Designing a minibinder for an unannotated freshwater protein

A binder for this site has to cover hydrophobic side chains while also satisfying the acids, bases and exposed backbone groups around them. Burying a greasy surface is generally favorable, but taking water away from a polar group is costly unless a new partner replaces it. The target is an unannotated protein from a freshwater metagenome, possibly a single domain of it. All structures and outcomes here are computed, not measured.

Target sequence: MAPVQVRGIPVAEAFEPYLLDLVKKFKKAGIRADIDTSDDRMQKKIRNAQLEKIPYMMIVGEDDQKAGTVSFRYRNGDQKNGINVDQAIEEILLAIKNRTQI

Starting binder: QREFEALSNAEKVRIVVREMAESALGQRALESEDGLSSDELYAAINEVEALTPAQRRFARRHAFLVQMALEDELDRLRRLRRQ

The two are predicted to dock like this:
Amino acid sequence: MAPVQVRGIPVAEAFEPYLLDLVKKFKKAGIRADIDTSDDRMQKKIRNAQLEKIPYMMIVGEDDQKAGTVSFRYRNGDQKNGINVDQAIEEILLAIKNRTQI
Amino acid sequence: QREFEALSNAEKVRIVVREMAESALGQRALESEDGLSSDELYAAINEVEALTPAQRRFARRHAFLVQMALEDELDRLRRLRRQ
């Protein structure tokens, strides 16, 4: 099973503090989350997350930071933008529960 | 222009990436073995003069997609230059 369920991937260094705050919220909710703060290219960060089989890549841009929202990219390449953080946590917890119950 | 706003996100990404790759910054990135960092690519959204205000606003909103596609396009162009 994947040790990390949600990986924060900053598009620029300026978004790292906001992503770190989100990671804390996700952890408090019981979600295994971390952040990739490496200097690697964006494609390599995504490739590493794919190789680790991380189901959710958490991404934030300027609009998310201003609105207090979050965006996600899934392993299948789909993306959802500007999601309410509490709603995102609830949806991910439900998805995790459904996968563990089989 | 208003026509840009009616395009799909995929079409908008292609247009923005083409302008950024053709810019002086994109050309310098092609000459560098390491390319541009994520911070440099994000900063380029504000620095490339050829982007219209609508294109720039889209690129800032969708920076993740634009950065990925730009990295792919620069890699493609580098391969062509070696042929």

The binder is a helical protein of 83 residues. Its Tyr42, on helix 4, rests against target Val11, Ala12 and Phe15, while its Phe64, on helix 5, meets target Val11, Met42, Ile46, Ile59 and Arg73. Each step makes substitutions in the best design so far, called the incumbent.

Relative to the starting design, p.Gln67Asn/p.Asp72Glu makes the predicted interaction neither stronger nor weaker. The shorter Asn67 still touches target Val11 but loses the hydrogen bond to its backbone, and Glu72 only grazes target Gln43, to which Asp72 is hydrogen bonded. Neither bond appears essential in this setting. The starting design remains the incumbent.

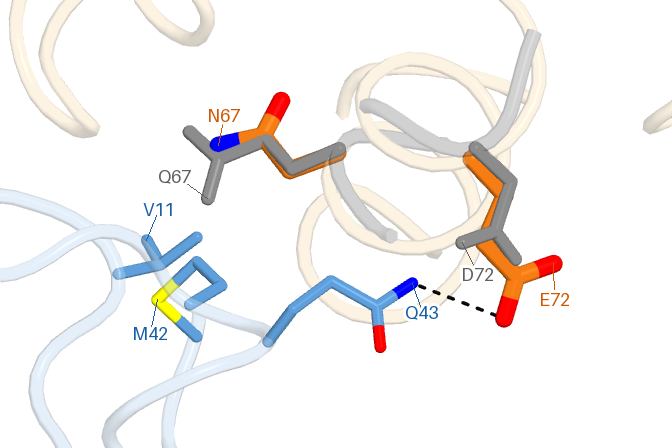
Close-up of p.Gln67Asn/p.Asp72Glu, with old side chains gray, new ones orange, and target Val11, Met42 and Gln43 blue. The close-ups each come from a single predicted structure, whose polar contacts are dashed; the discussion ignores those that don't recur across predictions.

Introducing p.Asp39Glu/p.Tyr42Ser/p.Glu71Lys/p.Arg78His lowers the predicted affinity. No reliable pose emerges, so any explanation rests on the old contacts. Serine removes the ring that covers target Val11, Ala12 and Phe15, and lysine cannot accept hydrogen bonds from the backbone of target Met42 and Gln43 as glutamate can. Either may contribute, and the incumbent stands.

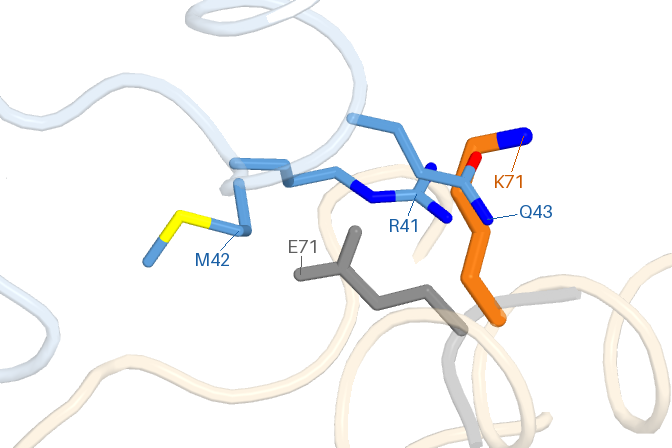
The p.Glu71Lys substitution, overlaid on the earlier pose, with target Arg41, Met42 and Gln43.

With p.Asp39Asn/p.Glu71Asp, computed affinity improves over the incumbent. Binder Asn39 keeps the hydrogen bond to the backbone of target Glu13, sheds the negative charge beside that glutamate, and bonds to the target's own Asp39. Binder Asp71 exchanges bonds to the target backbone for a salt bridge with target Arg41. Binder Ser37 and Ser38 also gain hydrogen bonds to target Asp39 and Asp40, respectively. Better charge matching is a plausible cause, though neither substitution is isolated. Both are carried forward.

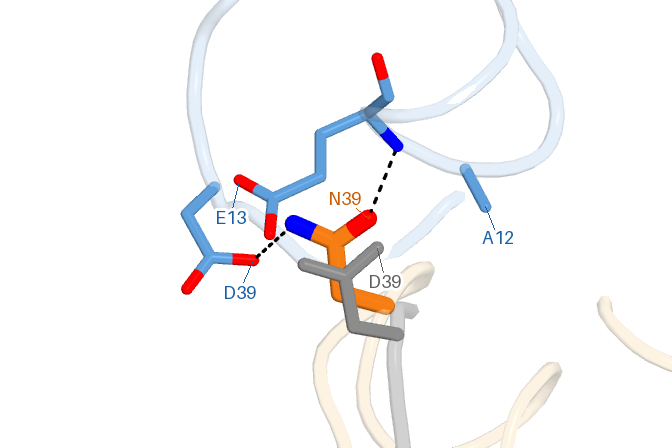
The binder's p.Asp39Asn beside target Ala12, Glu13 and Asp39.

The predicted binding outcome for p.Leu36Phe/p.Asn39Asp/p.Arg61Tyr/p.Met68Tyr is a large loss. The variant cannot be placed with confidence. It restores an acid near target Glu13, removes the arginine paired with target Asp63, and puts a rigid ring where flexible methionine fits against target Met42, Gln43 and Ile46. Any of these could hurt, and the set is discarded.

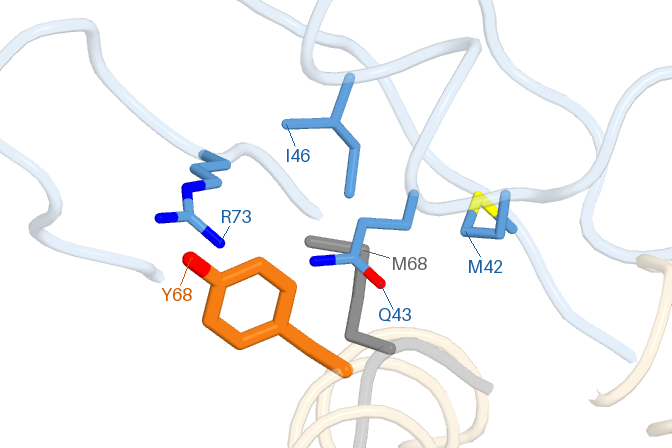
The p.Met68Tyr substitution among target Met42, Gln43, Ile46 and Arg73.

With p.Ser38Gly/p.Tyr42Arg/p.Arg61Phe/p.Asp75Asn, the binder is expected to hold the target far more loosely. Its pose is uncertain, but the new side chains cannot make the former salt bridges to target Asp63 and Arg41. Glycine also lacks serine's hydroxyl for bonding to target Lys45, and arginine brings charge to the hydrophobic patch around target Phe15. The incumbent is kept.

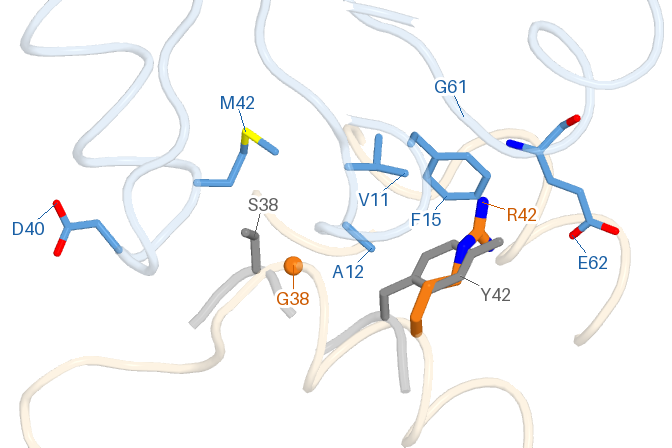
Overlay of p.Ser38Gly/p.Tyr42Arg on the earlier pose, near target Val11, Phe15, Asp40, Met42 and Glu62.

What p.Arg60Glu/p.Asp71Asn does to modelled binding is reduce it sharply. There is no dependable structure, but the old contacts suggest an electrostatic cause. Binder position 60 would now repel its former salt-bridge partner, target Glu62, and position 71 loses the charge that pairs with target Arg41. Neither substitution is retained.

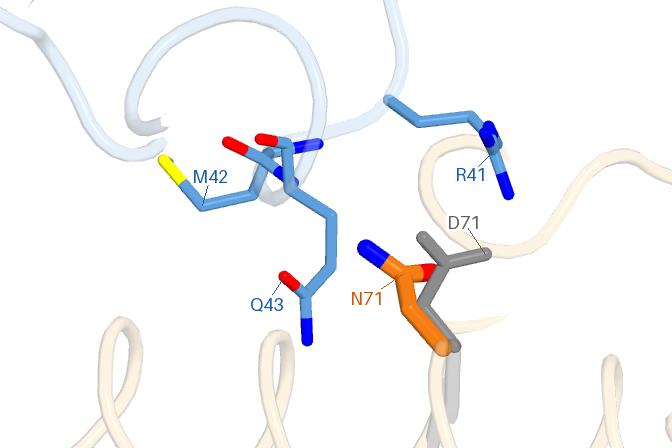
Overlay of p.Asp71Asn on the earlier pose, with target Arg41, Met42 and Gln43.

Relative to the incumbent, p.Ser37Ala/p.Ser38Gln/p.Gln67Asp/p.Asp72Tyr makes the predicted interaction much weaker. The replaced residues hydrogen bond, in order, to target Asp39, to Asp40 and Lys45, to Val11, and to Gln43. Positions 67 and 72 tolerate milder changes in the first step, so the cause may be the lost serines, the harsher replacements, or both. With no trustworthy pose, these cannot be separated. The incumbent stays.

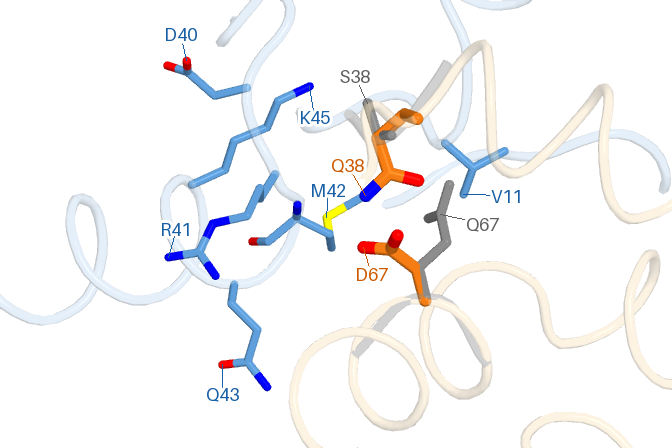
Overlay of p.Ser38Gln/p.Gln67Asp on the earlier pose, near target Val11, Asp40, Met42 and Lys45.

Introducing p.Tyr42His/p.Ala63Lys/p.Phe64Gln/p.Asp75Tyr greatly lowers the computed affinity. The binding geometry is unresolved. Polar side chains replace those covering target Val11, Phe15, Met42, Ile46 and Ile59, which probably sacrifices much hydrophobic burial, and the acid at binder position 75 is no longer available to target Arg41. Nothing is carried forward.

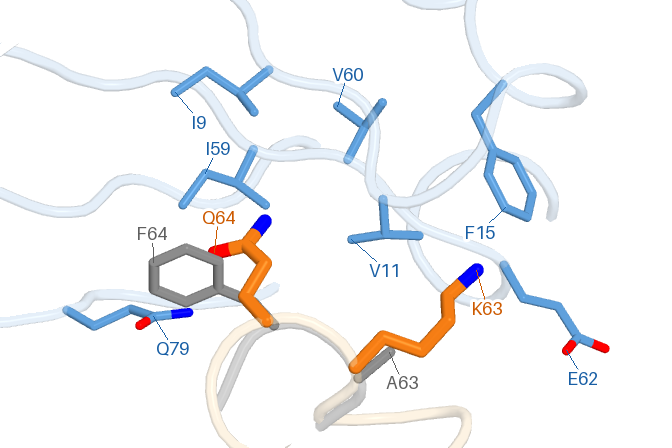
Overlay of p.Ala63Lys/p.Phe64Gln on the earlier pose, near target Val11, Phe15, Ile59, Glu62 and Gln79.

With p.Gln1Ser/p.Glu22Arg, predicted affinity improves over the incumbent. Neither position makes lasting contact with the target before or after. Elsewhere, binder Ser37 now touches target Asp40 and binder Phe64 reaches target Gln79, but the contacts do not explain how the substitutions help. This variant becomes the incumbent.

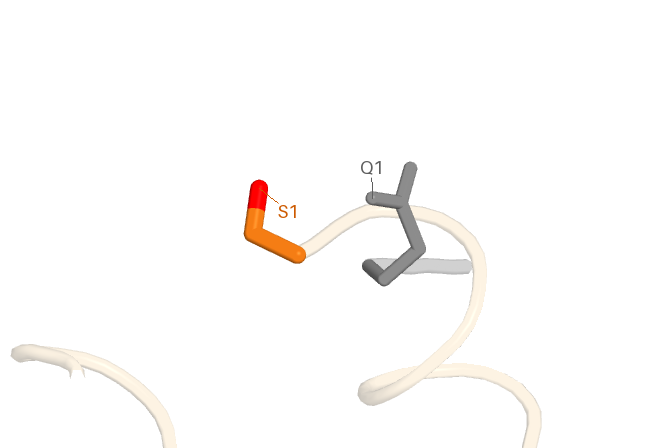
The p.Gln1Ser substitution, with no target residue near enough to draw.

The modelled binding outcome for p.Leu41Ser/p.Tyr42Trp is a gain. Binder Trp42 keeps tyrosine's contacts with target Val11, Ala12 and Phe15 and also lies against target Glu62. Binder Asp71 trades its salt bridge for hydrogen bonds to the backbone of target Met42 and Gln43. The broader indole plausibly covers the patch better, although binder position 41, which has no persistent target contact, could act indirectly. Both substitutions are adopted.

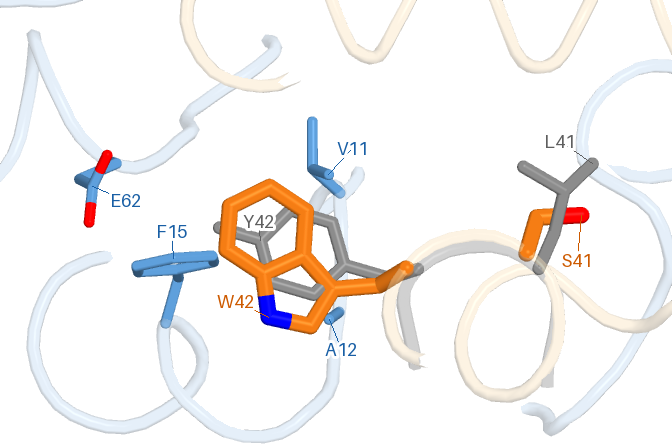
The p.Leu41Ser/p.Tyr42Trp pair with target Val11, Ala12, Phe15 and Glu62.

With p.Trp42Tyr/p.Gln67Asn, the binder is predicted to hold the target more loosely. Tyrosine hydrogen bonds to target Glu62 but offers a smaller ring, and Asn67 stays against target Met42 while losing the bond to the backbone of target Val11. Since Asn67 is tolerated in the first step, ring size is the likelier cause, though the background has changed. The incumbent keeps Trp42 and Gln67.

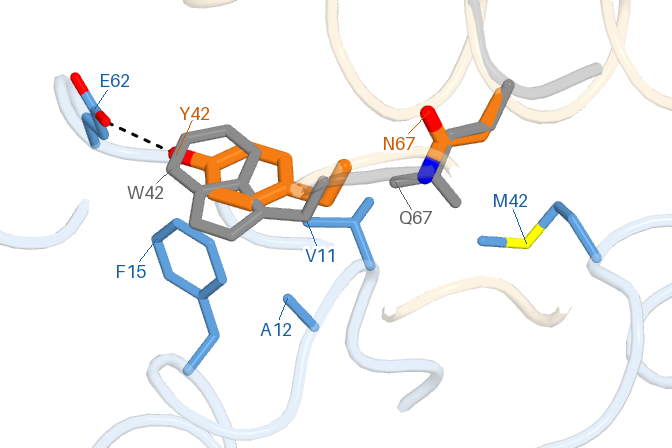
The p.Trp42Tyr/p.Gln67Asn pair with target Val11, Ala12, Phe15, Met42 and Glu62.

The effect of p.Gln67Asn/p.Asp71Glu is to reduce predicted binding. Glu71 looks well served, keeping its bonds to the target backbone and adding a salt bridge to target Arg41. Asn67, however, only skims target Val11 and Met42, and binder Ala63 loses contact with that valine. Poorer hydrophobic coverage may outweigh the new ion pair, or the longer acid may carry its own cost. The incumbent is unchanged.

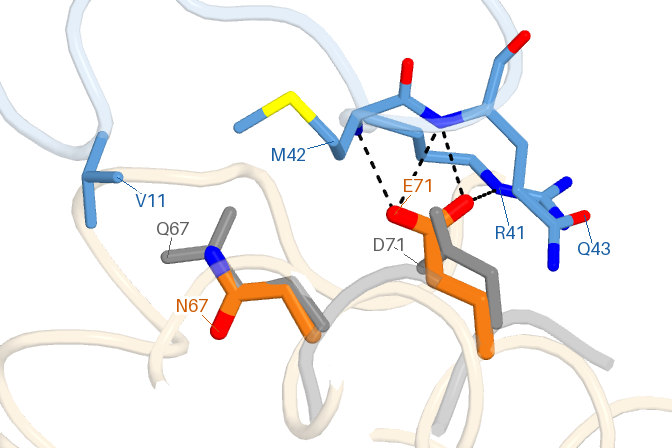
The p.Gln67Asn/p.Asp71Glu pair with target Val11, Arg41, Met42 and Gln43.

Relative to the incumbent, p.Ser37Tyr/p.Phe64Leu/p.Met68His/p.Asp71Ser makes the computed interaction far weaker. No convincing arrangement is found. A smaller residue at binder position 64 and a more polar one at 68 would cover target Met42 and Ile46 less well, while the other substitutions may disrupt hydrogen bonds to target Asp39, Met42 and Gln43. The set is dropped.

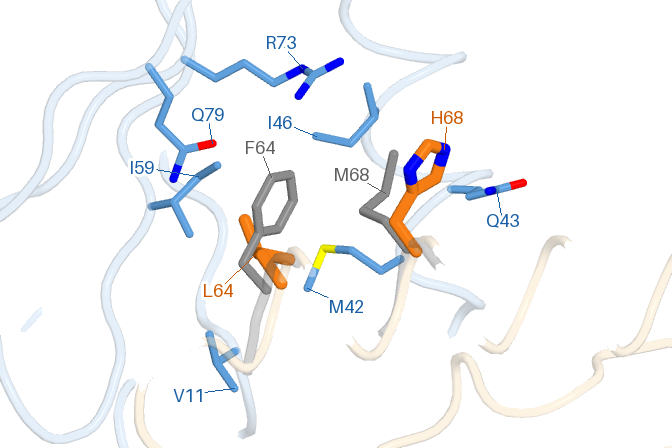
Overlay of p.Phe64Leu/p.Met68His on the earlier pose, near target Met42, Gln43, Ile46, Ile59 and Arg73.

Introducing p.Phe64Ile/p.Asp71Arg sharply lowers the expected affinity. The pose is again in doubt. Isoleucine is hydrophobic, but its branched shape may not reproduce a flat ring's fit against target Met42, Ile46 and Ile59. Arginine would place a positive charge beside target Arg41 and remove a hydrogen-bond acceptor. Either could explain the loss, and the incumbent stands.

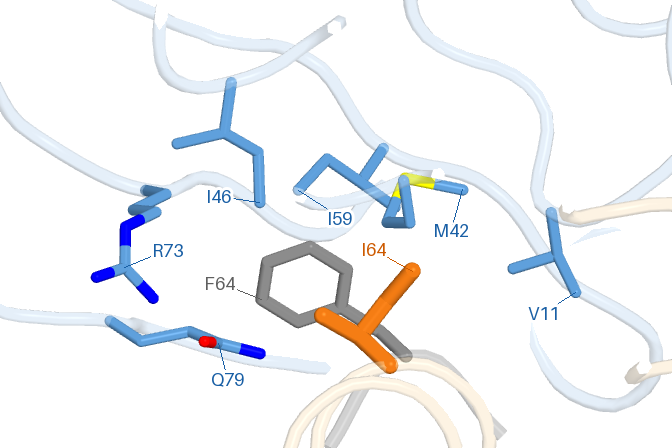
The p.Phe64Ile substitution among target Val11, Met42, Ile46, Ile59, Arg73 and Gln79.

With p.Glu47Thr/p.Ala54Asp/p.Leu65Asn/p.Gln67Met, predicted affinity improves over the incumbent. Binder Asn65 hydrogen bonds to target Gln79, where leucine has no stable contact. Met67 gives up glutamine's bond to the target backbone and lies against target Val11 and Met42, suggesting that a long nonpolar chain suits this spot. Binder positions 47 and 54 remain out of regular contact. The credit cannot be divided, and all four substitutions enter the incumbent.

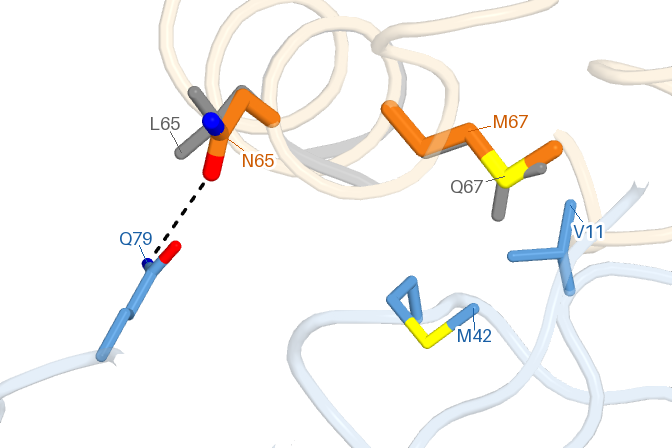
The p.Leu65Asn/p.Gln67Met pair with target Val11, Met42 and Gln79.

The predicted binding outcome for p.Glu5Leu/p.Val13Thr is a wash. These binder positions, on helices 1 and 2, do not engage the target consistently in either form, which fits the lack of change. Neither substitution is kept.

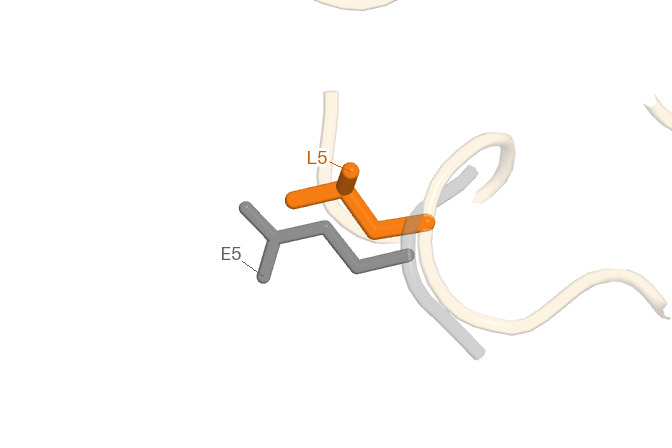
The p.Glu5Leu substitution, with no target residue within drawing distance.

With p.Asn39Lys/p.Met68Tyr, the binder is expected to hold the target far more loosely. Lys39 forms a salt bridge with target Glu13 but loses asparagine's bond to that residue's backbone. Tyr68 still touches target Gln43 and Ile46, yet loses both the contact with target Met42 and the hydrogen bond from its own backbone to target Gln43. The new ion pair apparently cannot make up for a poorer fit. Tyr68 has now appeared in two large predicted losses, though never alone. The incumbent stays.

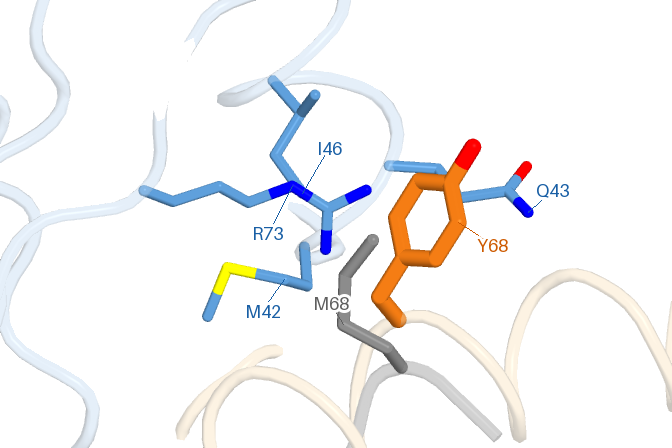
The p.Met68Tyr substitution beside target Met42, Gln43, Ile46 and Arg73.

The best design overall carries p.Gln1Ser/p.Glu22Arg/p.Asp39Asn/p.Leu41Ser/p.Tyr42Trp/p.Glu47Thr/p.Ala54Asp/p.Leu65Asn/p.Gln67Met/p.Glu71Asp. It is predicted to bind far better than the start, and its interface is modelled with confidence.

Final binder: SREFEALSNAEKVRIVVREMARSALGQRALESEDGLSSNESWAAINTVEALTPDQRRFARRHAFNVMMALDDELDRLRRLRRQ

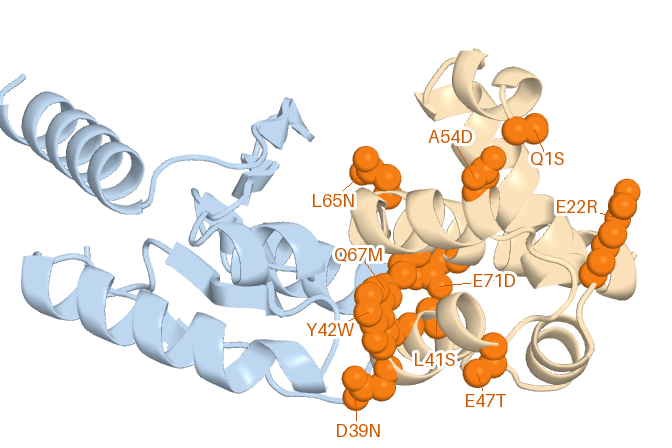
The final complex, with the target pale blue, the binder pale orange, and side chains that differ from the start as orange spheres.

The predictions favor a binder that covers the target's hydrophobic surface with large, well-fitting side chains. That means tryptophan at binder position 42 over target Val11, Ala12 and Phe15, phenylalanine at 64 against target Met42, Ile46 and Ile59, and flexible methionines at 67 and 68 around target Met42.

Around this core, they favor small, neutral hydrogen-bonding residues: binder Ser37, Ser38 and Asn39 beside target Glu13, Asp39 and Asp40, and binder Asn65 facing target Gln79. Charges are complementary, with binder Arg60 and Arg61 paired to target Glu62 and Asp63, and binder Asp71 and Asp75 near target Arg41.

The predictions disfavor variants that shrink the aromatic residues or make them more polar, put a ring at binder position 68, remove the acid at 71, or give up the arginines at 60 and 61. An added salt bridge does not guarantee a predicted gain when packing is lost with it. Because every step changes several residues, each of these preferences is an inference from combinations.